# Reshaping a minibinder against a Bacillus 3-oxoacyl-ACP synthase

Let's begin with the surface our binder covers on its target, a 3-oxoacyl-ACP synthase from Bacillus. One helix presents leucine, isoleucine and tyrosine side chains. Just past its end lie neighboring glutamates, and off to the side a strand runs into a proline-containing loop.

The target sequence, possibly a single domain of the protein: MIQEQTKIPRPILTQDAKERIENKLLISYLGEEEVLLTYYKDGYLYKNYITVADINPLNKTITCTDVVFHNQRMFKFGDVVEVE

The starting design, a helical minibinder of 74 residues: SMAKIKRDAREIFKVEIQGGNPARPKELLKGNPELYEYVLSTLERKIAAQSSYIIRRRIIRAIKLKEELYKEAN

On the target, that helix carries Asn23, Leu26, Ile27, Tyr29, Leu30 and Gly31. Glu32 and Glu33 follow in a loop, and Asp54, Ile55 and Pro57 form the flank. The binder meets this surface mainly with helices 1, 3 and 4.

All the structures and outcomes here are predicted by computer, and none is measured. Each candidate carries mutations in the binder and is compared with the baseline, the best design up to that point.

## p.Gln18Ser

We start in helix 1 with p.Gln18Ser, which is predicted to stabilize the complex. Gln18 rests against the target's Ile27, whereas the shorter serine only grazes Ile27 and Asn23. Less contact does not obviously explain a gain, though a long polar side chain may be an awkward neighbor for isoleucine. Ser18 enters the baseline.

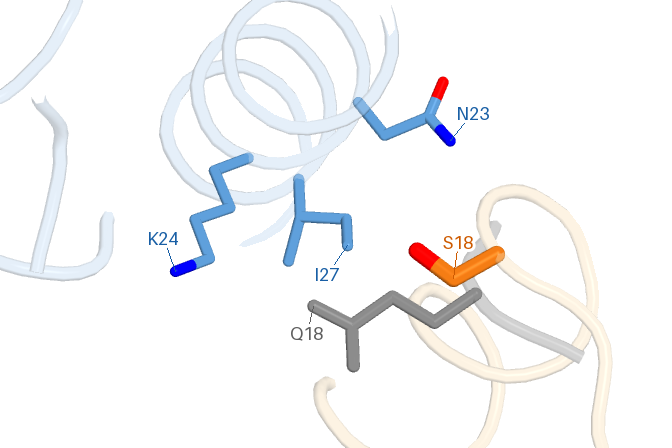
The p.Gln18Ser mutation beside target Asn23, Lys24 and Ile27, with the old side chain gray, the new one orange and target residues blue. In every panel, a dashed line is a polar contact in that particular model; only those that persist from model to model count as bonds in the text.

## p.Phe13Met and p.Lys14Ile

With p.Phe13Met and p.Lys14Ile, both in helix 1, the binder is predicted to bind far more weakly. In the baseline, Phe13 covers target Leu30 and Gly31, and Lys14 lies along Ile27. The candidate has no reliable placement on the target. Losing the flat ring or the positive charge could each be responsible.

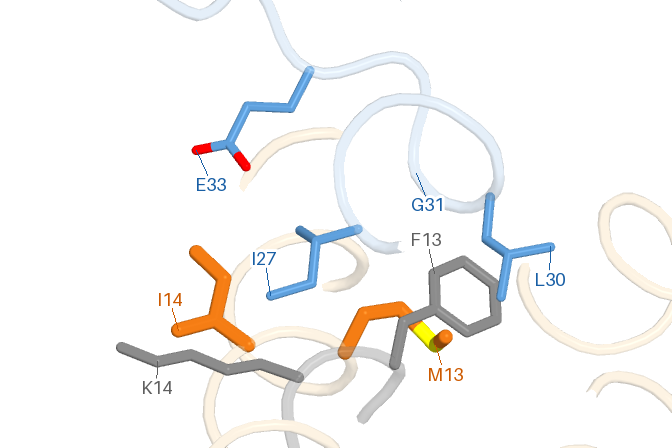
The p.Phe13Met and p.Lys14Ile mutations with target Ile27, Leu30, Gly31 and Glu33.

## p.Lys14Glu

Reversing a helix 1 charge with p.Lys14Glu is predicted to destabilize the complex. Glutamate still touches target Ile27. However, binder Arg10 gives up its hydrogen bond to the target's Gly31 backbone while pairing with Glu33, and binder Ile17 loses Leu30. A negative charge near the target's glutamates plausibly unsettles this helix.

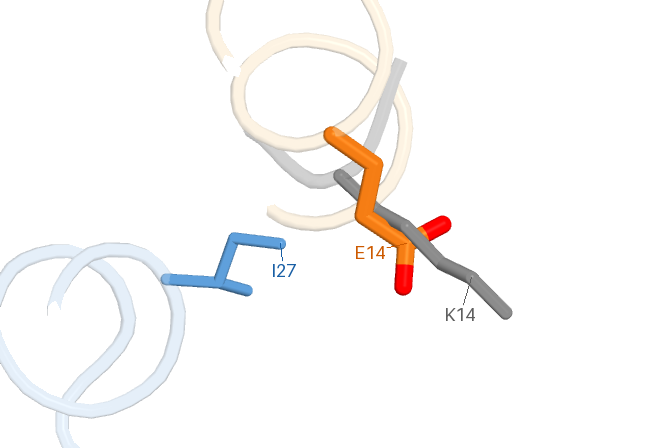
The p.Lys14Glu mutation next to target Ile27.

## p.Arg45Asn and p.Lys46Glu

Over in helix 3, p.Arg45Asn with p.Lys46Glu gives much weaker predicted binding. Both original residues form salt bridges with target Glu32, and Lys46 also lies across Tyr29 and Leu30 and hydrogen-bonds to the Tyr29 backbone. The candidate finds no dependable pose, perhaps because an acid now faces an acid.

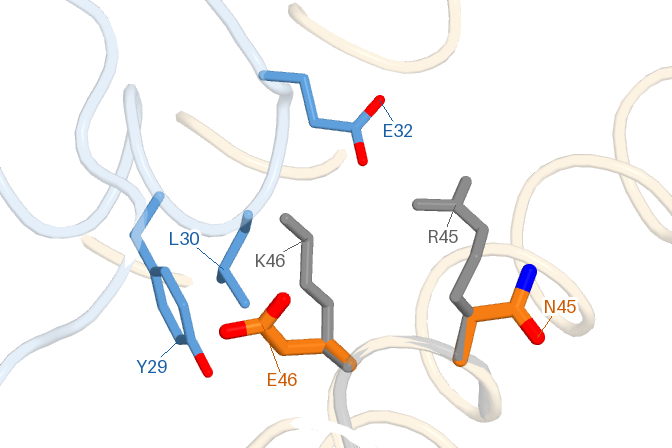
The p.Lys46Glu and p.Arg45Asn mutations, overlaid on the earlier design's pose, with target Tyr29, Leu30 and Glu32.

## p.Phe13Trp and p.Arg45Ala

Combining p.Phe13Trp in helix 1 with p.Arg45Ala in helix 3 is predicted to destabilize the complex. The ring over target Leu30 and Gly31 grows, and the arginine that pairs with Glu32 disappears. The resulting pose is uncertain, and we cannot divide the loss between the mutations.

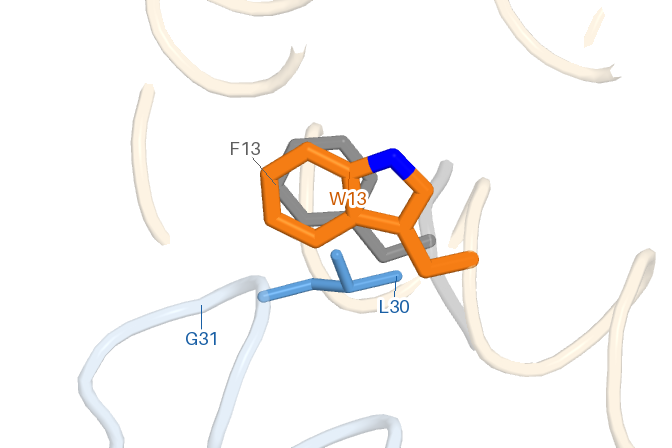
The p.Phe13Trp mutation near target Leu30 and Gly31.

## p.Ile17Gln

The helix 1 mutation p.Ile17Gln leaves a binder expected to bind more weakly. Ile17 nestles among the target's Asn23, Leu26, Ile27 and Leu30. With glutamine there, the binder cannot be placed with confidence. An amide probably pays a price for leaving water to enter such greasy surroundings.

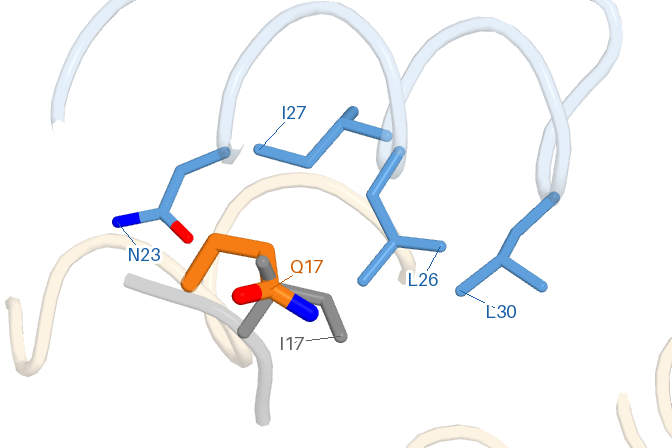
The p.Ile17Gln mutation among target Asn23, Leu26, Ile27 and Leu30.

## p.Ile17Ala

At the same position, p.Ile17Ala is predicted to destabilize the complex severely, again without a trustworthy pose. Alanine is nonpolar, but its methyl group is probably too short to reach the target's leucines. Together with glutamine, it suggests that this position needs both hydrophobicity and bulk.

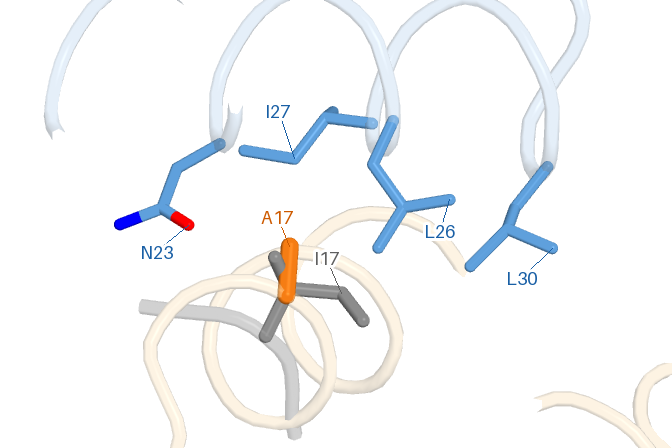
The p.Ile17Ala mutation among target Asn23, Leu26, Ile27 and Leu30.

## p.Glu27Gln and p.Asn74Gln

Now take p.Glu27Gln in helix 2 and p.Asn74Gln at the C terminus: the binder is predicted to bind far more tightly. Neither position steadily touches the target, before or after. Elsewhere, binder Ile54 reaches target Pro57 and binder Ile59 reaches Leu26, while binder Gln50 loses its hydrogen bond to Tyr29.

Removing a negative charge may help against an acidic target, but the contacts offer no direct explanation. Both mutations join the baseline.

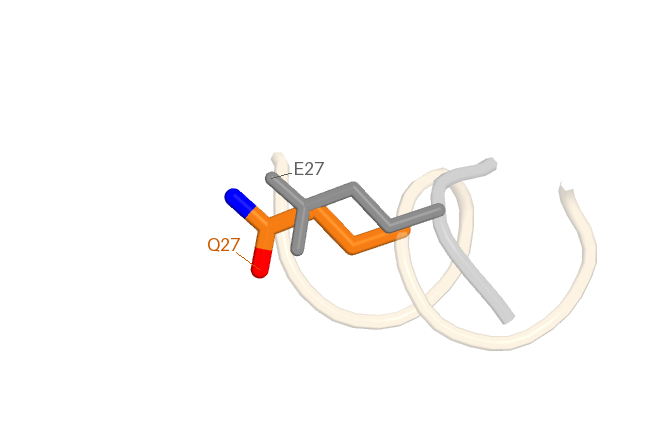
The p.Glu27Gln mutation, with no target residue close enough to be drawn.

## p.Lys14Glu on the updated baseline

We return to p.Lys14Glu, and predicted binding weakens. Contact with target Ile27 survives, but binder Arg10 loses its hydrogen bonds to the Gly31 and Glu32 backbone, and binder Ile54 leaves Pro57. On both backgrounds, then, an acid here disturbs Arg10, possibly by competing for its charge.

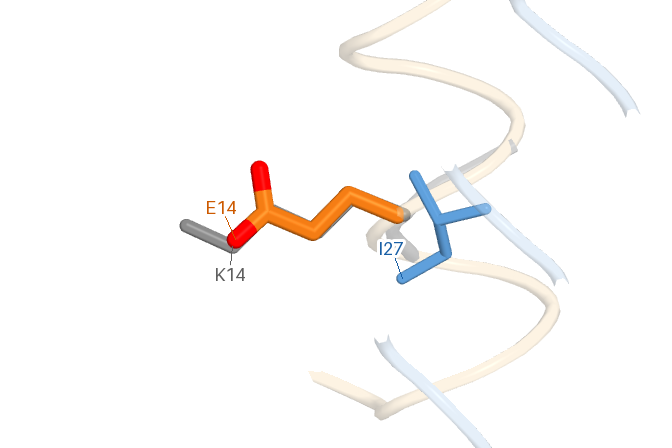
The p.Lys14Glu mutation beside target Ile27.

## p.Arg45Phe and p.Lys66Leu

Together, p.Arg45Phe in helix 3 and p.Lys66Leu in helix 4 are predicted to stabilize the complex. Phe45 gives up the salt bridge to target Glu32 without making any lasting contact, and position 66 stays off the interface. Binder Gln50 regains its bond to target Tyr29. Binder Lys46 loses some contact with Tyr29 and Glu32 but keeps its salt bridge, and binder Ile54 slips from Pro57.

These shifts do not clearly account for the gain, but the Arg45 salt bridge appears dispensable. We carry both mutations forward.

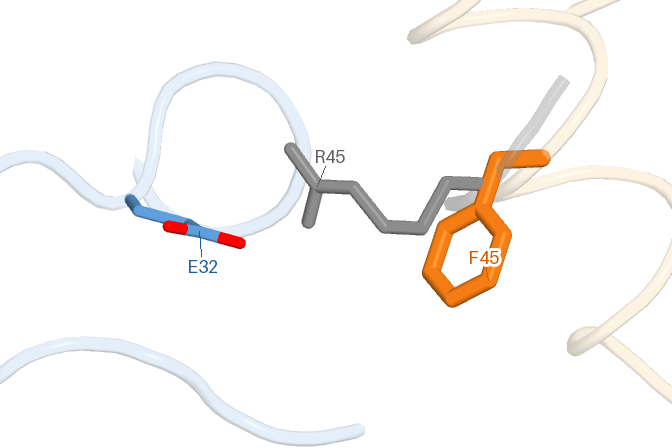
The p.Arg45Phe mutation near target Glu32.

## p.Arg10Gln and p.Lys46Phe

Predicted binding falls sharply with p.Arg10Gln in helix 1 and p.Lys46Phe in helix 3. Arg10 donates hydrogen bonds to the target's Gly31 and Glu32 backbone, while Lys46 engages the Tyr29 backbone and the Glu32 side chain. With both gone, no convincing pose emerges. The end of a helix exposes carbonyl oxygens, which likely suit these positive groups.

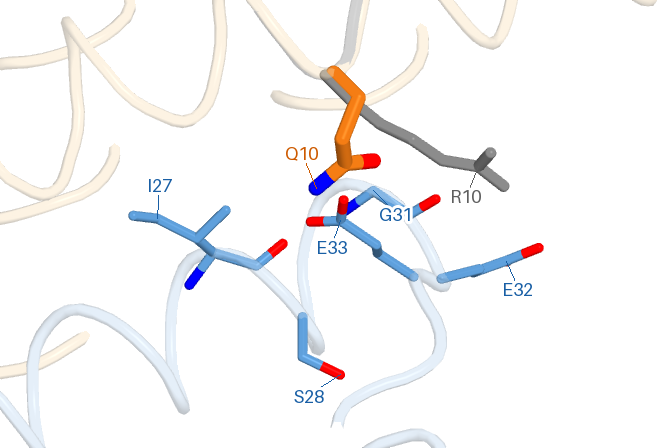
The p.Arg10Gln mutation, overlaid on the earlier design's pose, with target Ile27, Ser28, Gly31, Glu32 and Glu33.

## p.Ala48Lys and p.Tyr53Phe

Introducing p.Ala48Lys in helix 3 and p.Tyr53Phe in helix 4 leaves predicted binding essentially unchanged. Neither position makes steady contact with the target in either form. Added positive charge is therefore no guarantee of a gain, and the baseline stands.

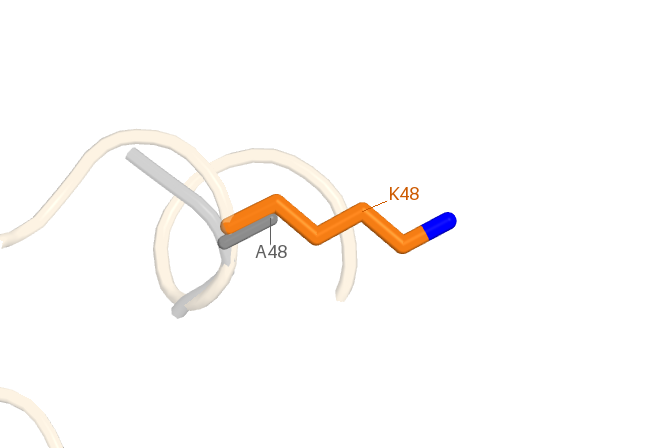
The p.Ala48Lys mutation, with no target residue near enough to show.

## p.Arg58Trp

In helix 4, p.Arg58Trp is predicted to destabilize the complex greatly. Arg58 lies against target Leu26 and hydrogen-bonds to Asn23, and tryptophan keeps neither contact. Binder Ile55 also parts from the target's Ile55, and binder Ile59 from Leu30. A rigid ring seems unable to replace a flexible chain with a polar tip.

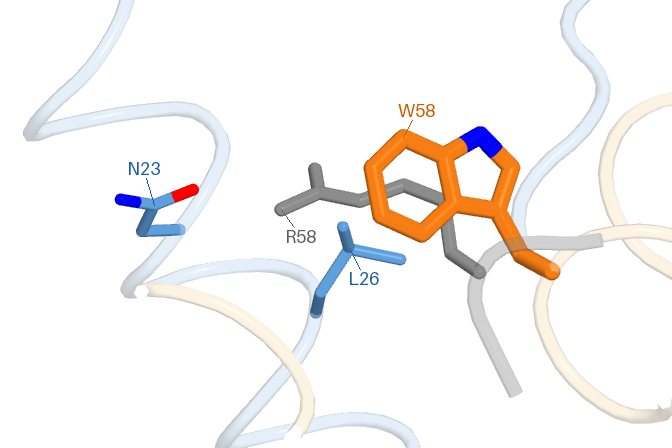
The p.Arg58Trp mutation with target Asn23 and Leu26.

## p.Ile17Val and p.Ile54Val

Shortening isoleucines with p.Ile17Val in helix 1 and p.Ile54Val in helix 4 makes little difference to predicted stability. Val17 holds on to target Asn23, Leu26 and Ile27, though not Leu30, and position 54 brushes Pro57 either way. Valine apparently retains enough hydrophobic bulk where alanine does not. The baseline keeps its isoleucines.

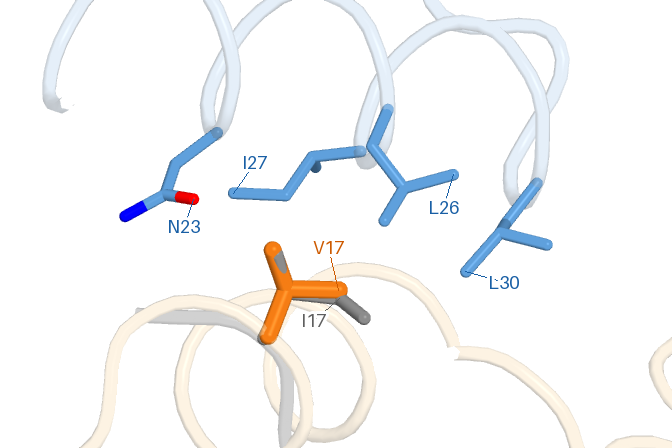
The p.Ile17Val mutation among target Asn23, Leu26, Ile27 and Leu30.

## p.Lys46Glu and p.Ile59Val

A candidate with p.Lys46Glu in helix 3 and p.Ile59Val in helix 4 is expected to bind much more weakly. Glu46 still touches target Tyr29 and Leu30 and hydrogen-bonds to Tyr29, but the Glu32 salt bridge is gone. Val59 falls short of Leu30, and binder Gln50 releases Tyr29.

New contacts, from binder Lys6 to target Glu32 and binder Ile54 to Pro57, do not compensate. Charge repulsion and lost packing may both contribute.

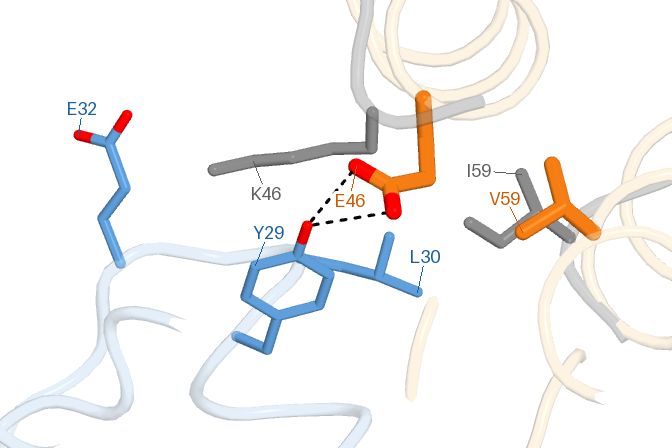
The p.Lys46Glu and p.Ile59Val mutations with target Tyr29, Leu30 and Glu32.

## p.Gln50Trp

In the loop between helices 3 and 4, p.Gln50Trp brings a large predicted destabilization. Like glutamine, tryptophan hydrogen-bonds to target Tyr29, and it adds packing against Tyr29, Ile55 and Pro57. Yet binder Lys46 loses both its bond to the Tyr29 backbone and its Glu32 salt bridge, and binder Ile55 loses target Ile55. The ring seems to gain its contacts by displacing more valuable ones.

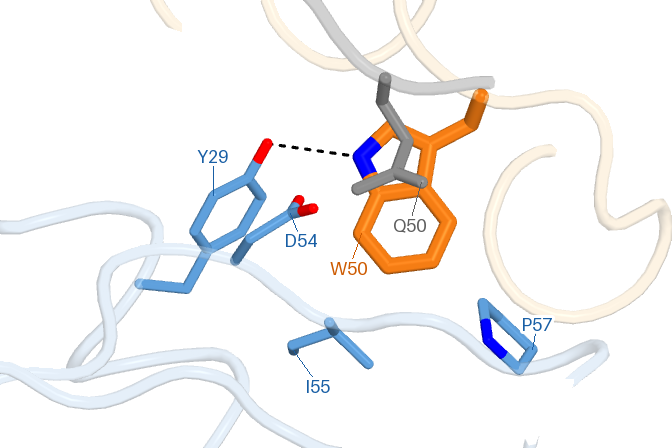
The p.Gln50Trp mutation with target Tyr29, Asp54, Ile55 and Pro57.

## p.Phe13Trp

On its own, p.Phe13Trp in helix 1 is predicted to weaken binding. Tryptophan covers target Leu30 and Gly31 as phenylalanine does. But binder Arg10 trades its hydrogen bonds to the Gly31 and Glu32 backbone for a salt bridge with Glu33. The larger ring may crowd the arginine out of place.

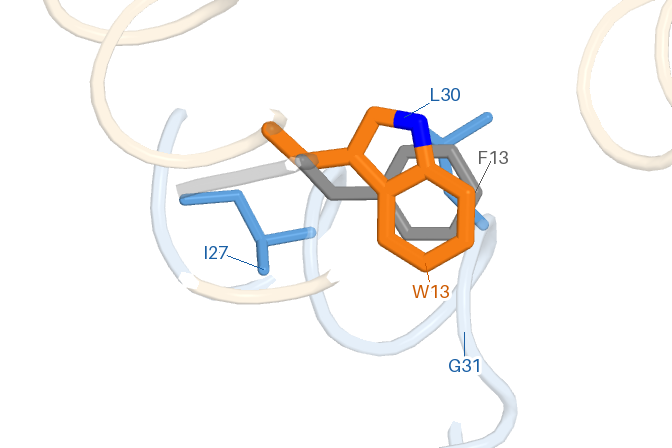
The p.Phe13Trp mutation with target Ile27, Leu30 and Gly31.

## p.Thr42Phe

With p.Thr42Phe in helix 3, the modelled complex becomes far less stable. Threonine only skims target Leu30, while phenylalanine presses against Leu30 and Glu32. No lost contact explains the result, though a bulky ring might crowd this spot or shield the glutamate from water.

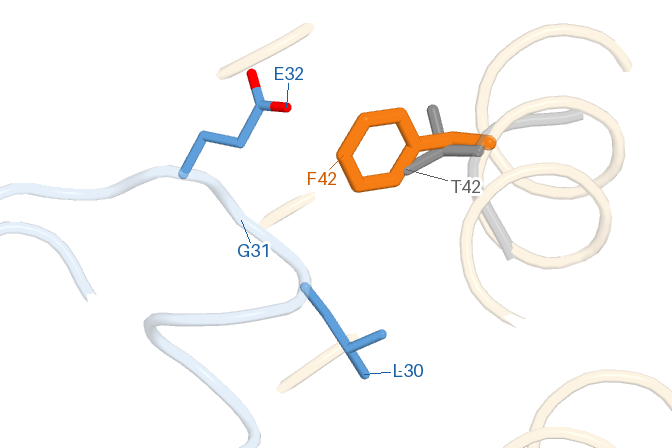
The p.Thr42Phe mutation with target Leu30, Gly31 and Glu32.

## p.Arg10Tyr and p.Lys14Asn

Back in helix 1, p.Arg10Tyr with p.Lys14Asn yields weaker predicted binding. Tyr10 leans on target Ile27 and Glu33 but lacks arginine's hydrogen bonds to the backbone, and Asn14 still meets Ile27. Packing alone seems a poor substitute for those bonds and the positive charges, although the mutations' effects cannot be separated.

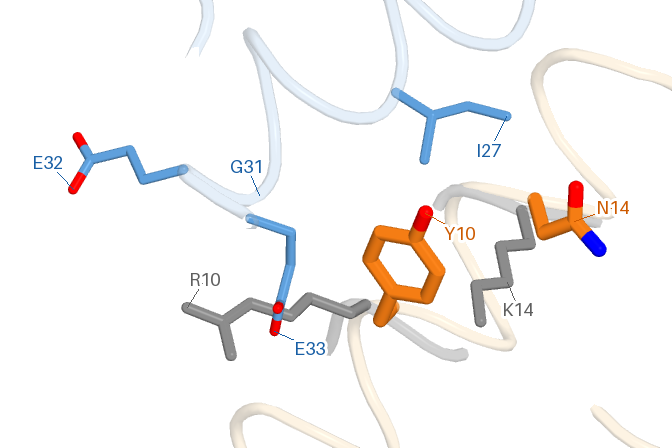
The p.Arg10Tyr and p.Lys14Asn mutations with target Ile27, Gly31, Glu32 and Glu33.

## The resulting design

The best design carries p.Gln18Ser, p.Glu27Gln, p.Arg45Phe, p.Lys66Leu and p.Asn74Gln. It is predicted to bind far more tightly than the starting design, with a confidently modelled interface. Notice that the retained mutations all lie at the edge of the interface or away from it.

Its sequence: SMAKIKRDAREIFKVEISGGNPARPKQLLKGNPELYEYVLSTLEFKIAAQSSYIIRRRIIRAIKLLEELYKEAQ

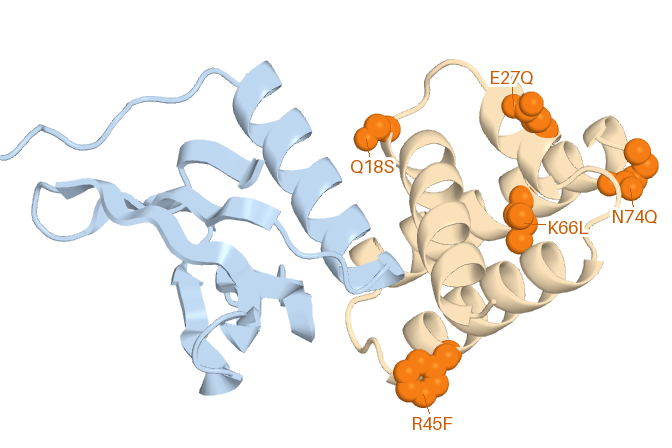
The whole final complex, with the target pale blue, the binder pale orange and side chains that differ from the start as orange spheres.

## What this target wants from a binder

The predictions favor a closely fitted hydrophobic cover for target Leu26, Ile27 and Leu30. On the binder, that means phenylalanine at 13 and a branched aliphatic side chain at 17, either isoleucine or perhaps valine. Binder Leu43 and Ile59 also contact Leu30, while binder Ser52 and Ile55 meet the flank at Pro57.

Around this core, the models favor long, positive side chains on the binder: Arg10 and Lys46 at the target helix's acidic end, Lys14 along Ile27, and Arg58 reaching past Leu26 to Asn23. Serine is preferred to glutamine at 18, and Arg45 can be spared.

They disfavor acids at binder positions 14 and probably 46, glutamine or alanine at 17, tryptophan at 13, 50 or 58, and phenylalanine at 42. On this surface, extra bulk is predicted to cost more than its new contacts return.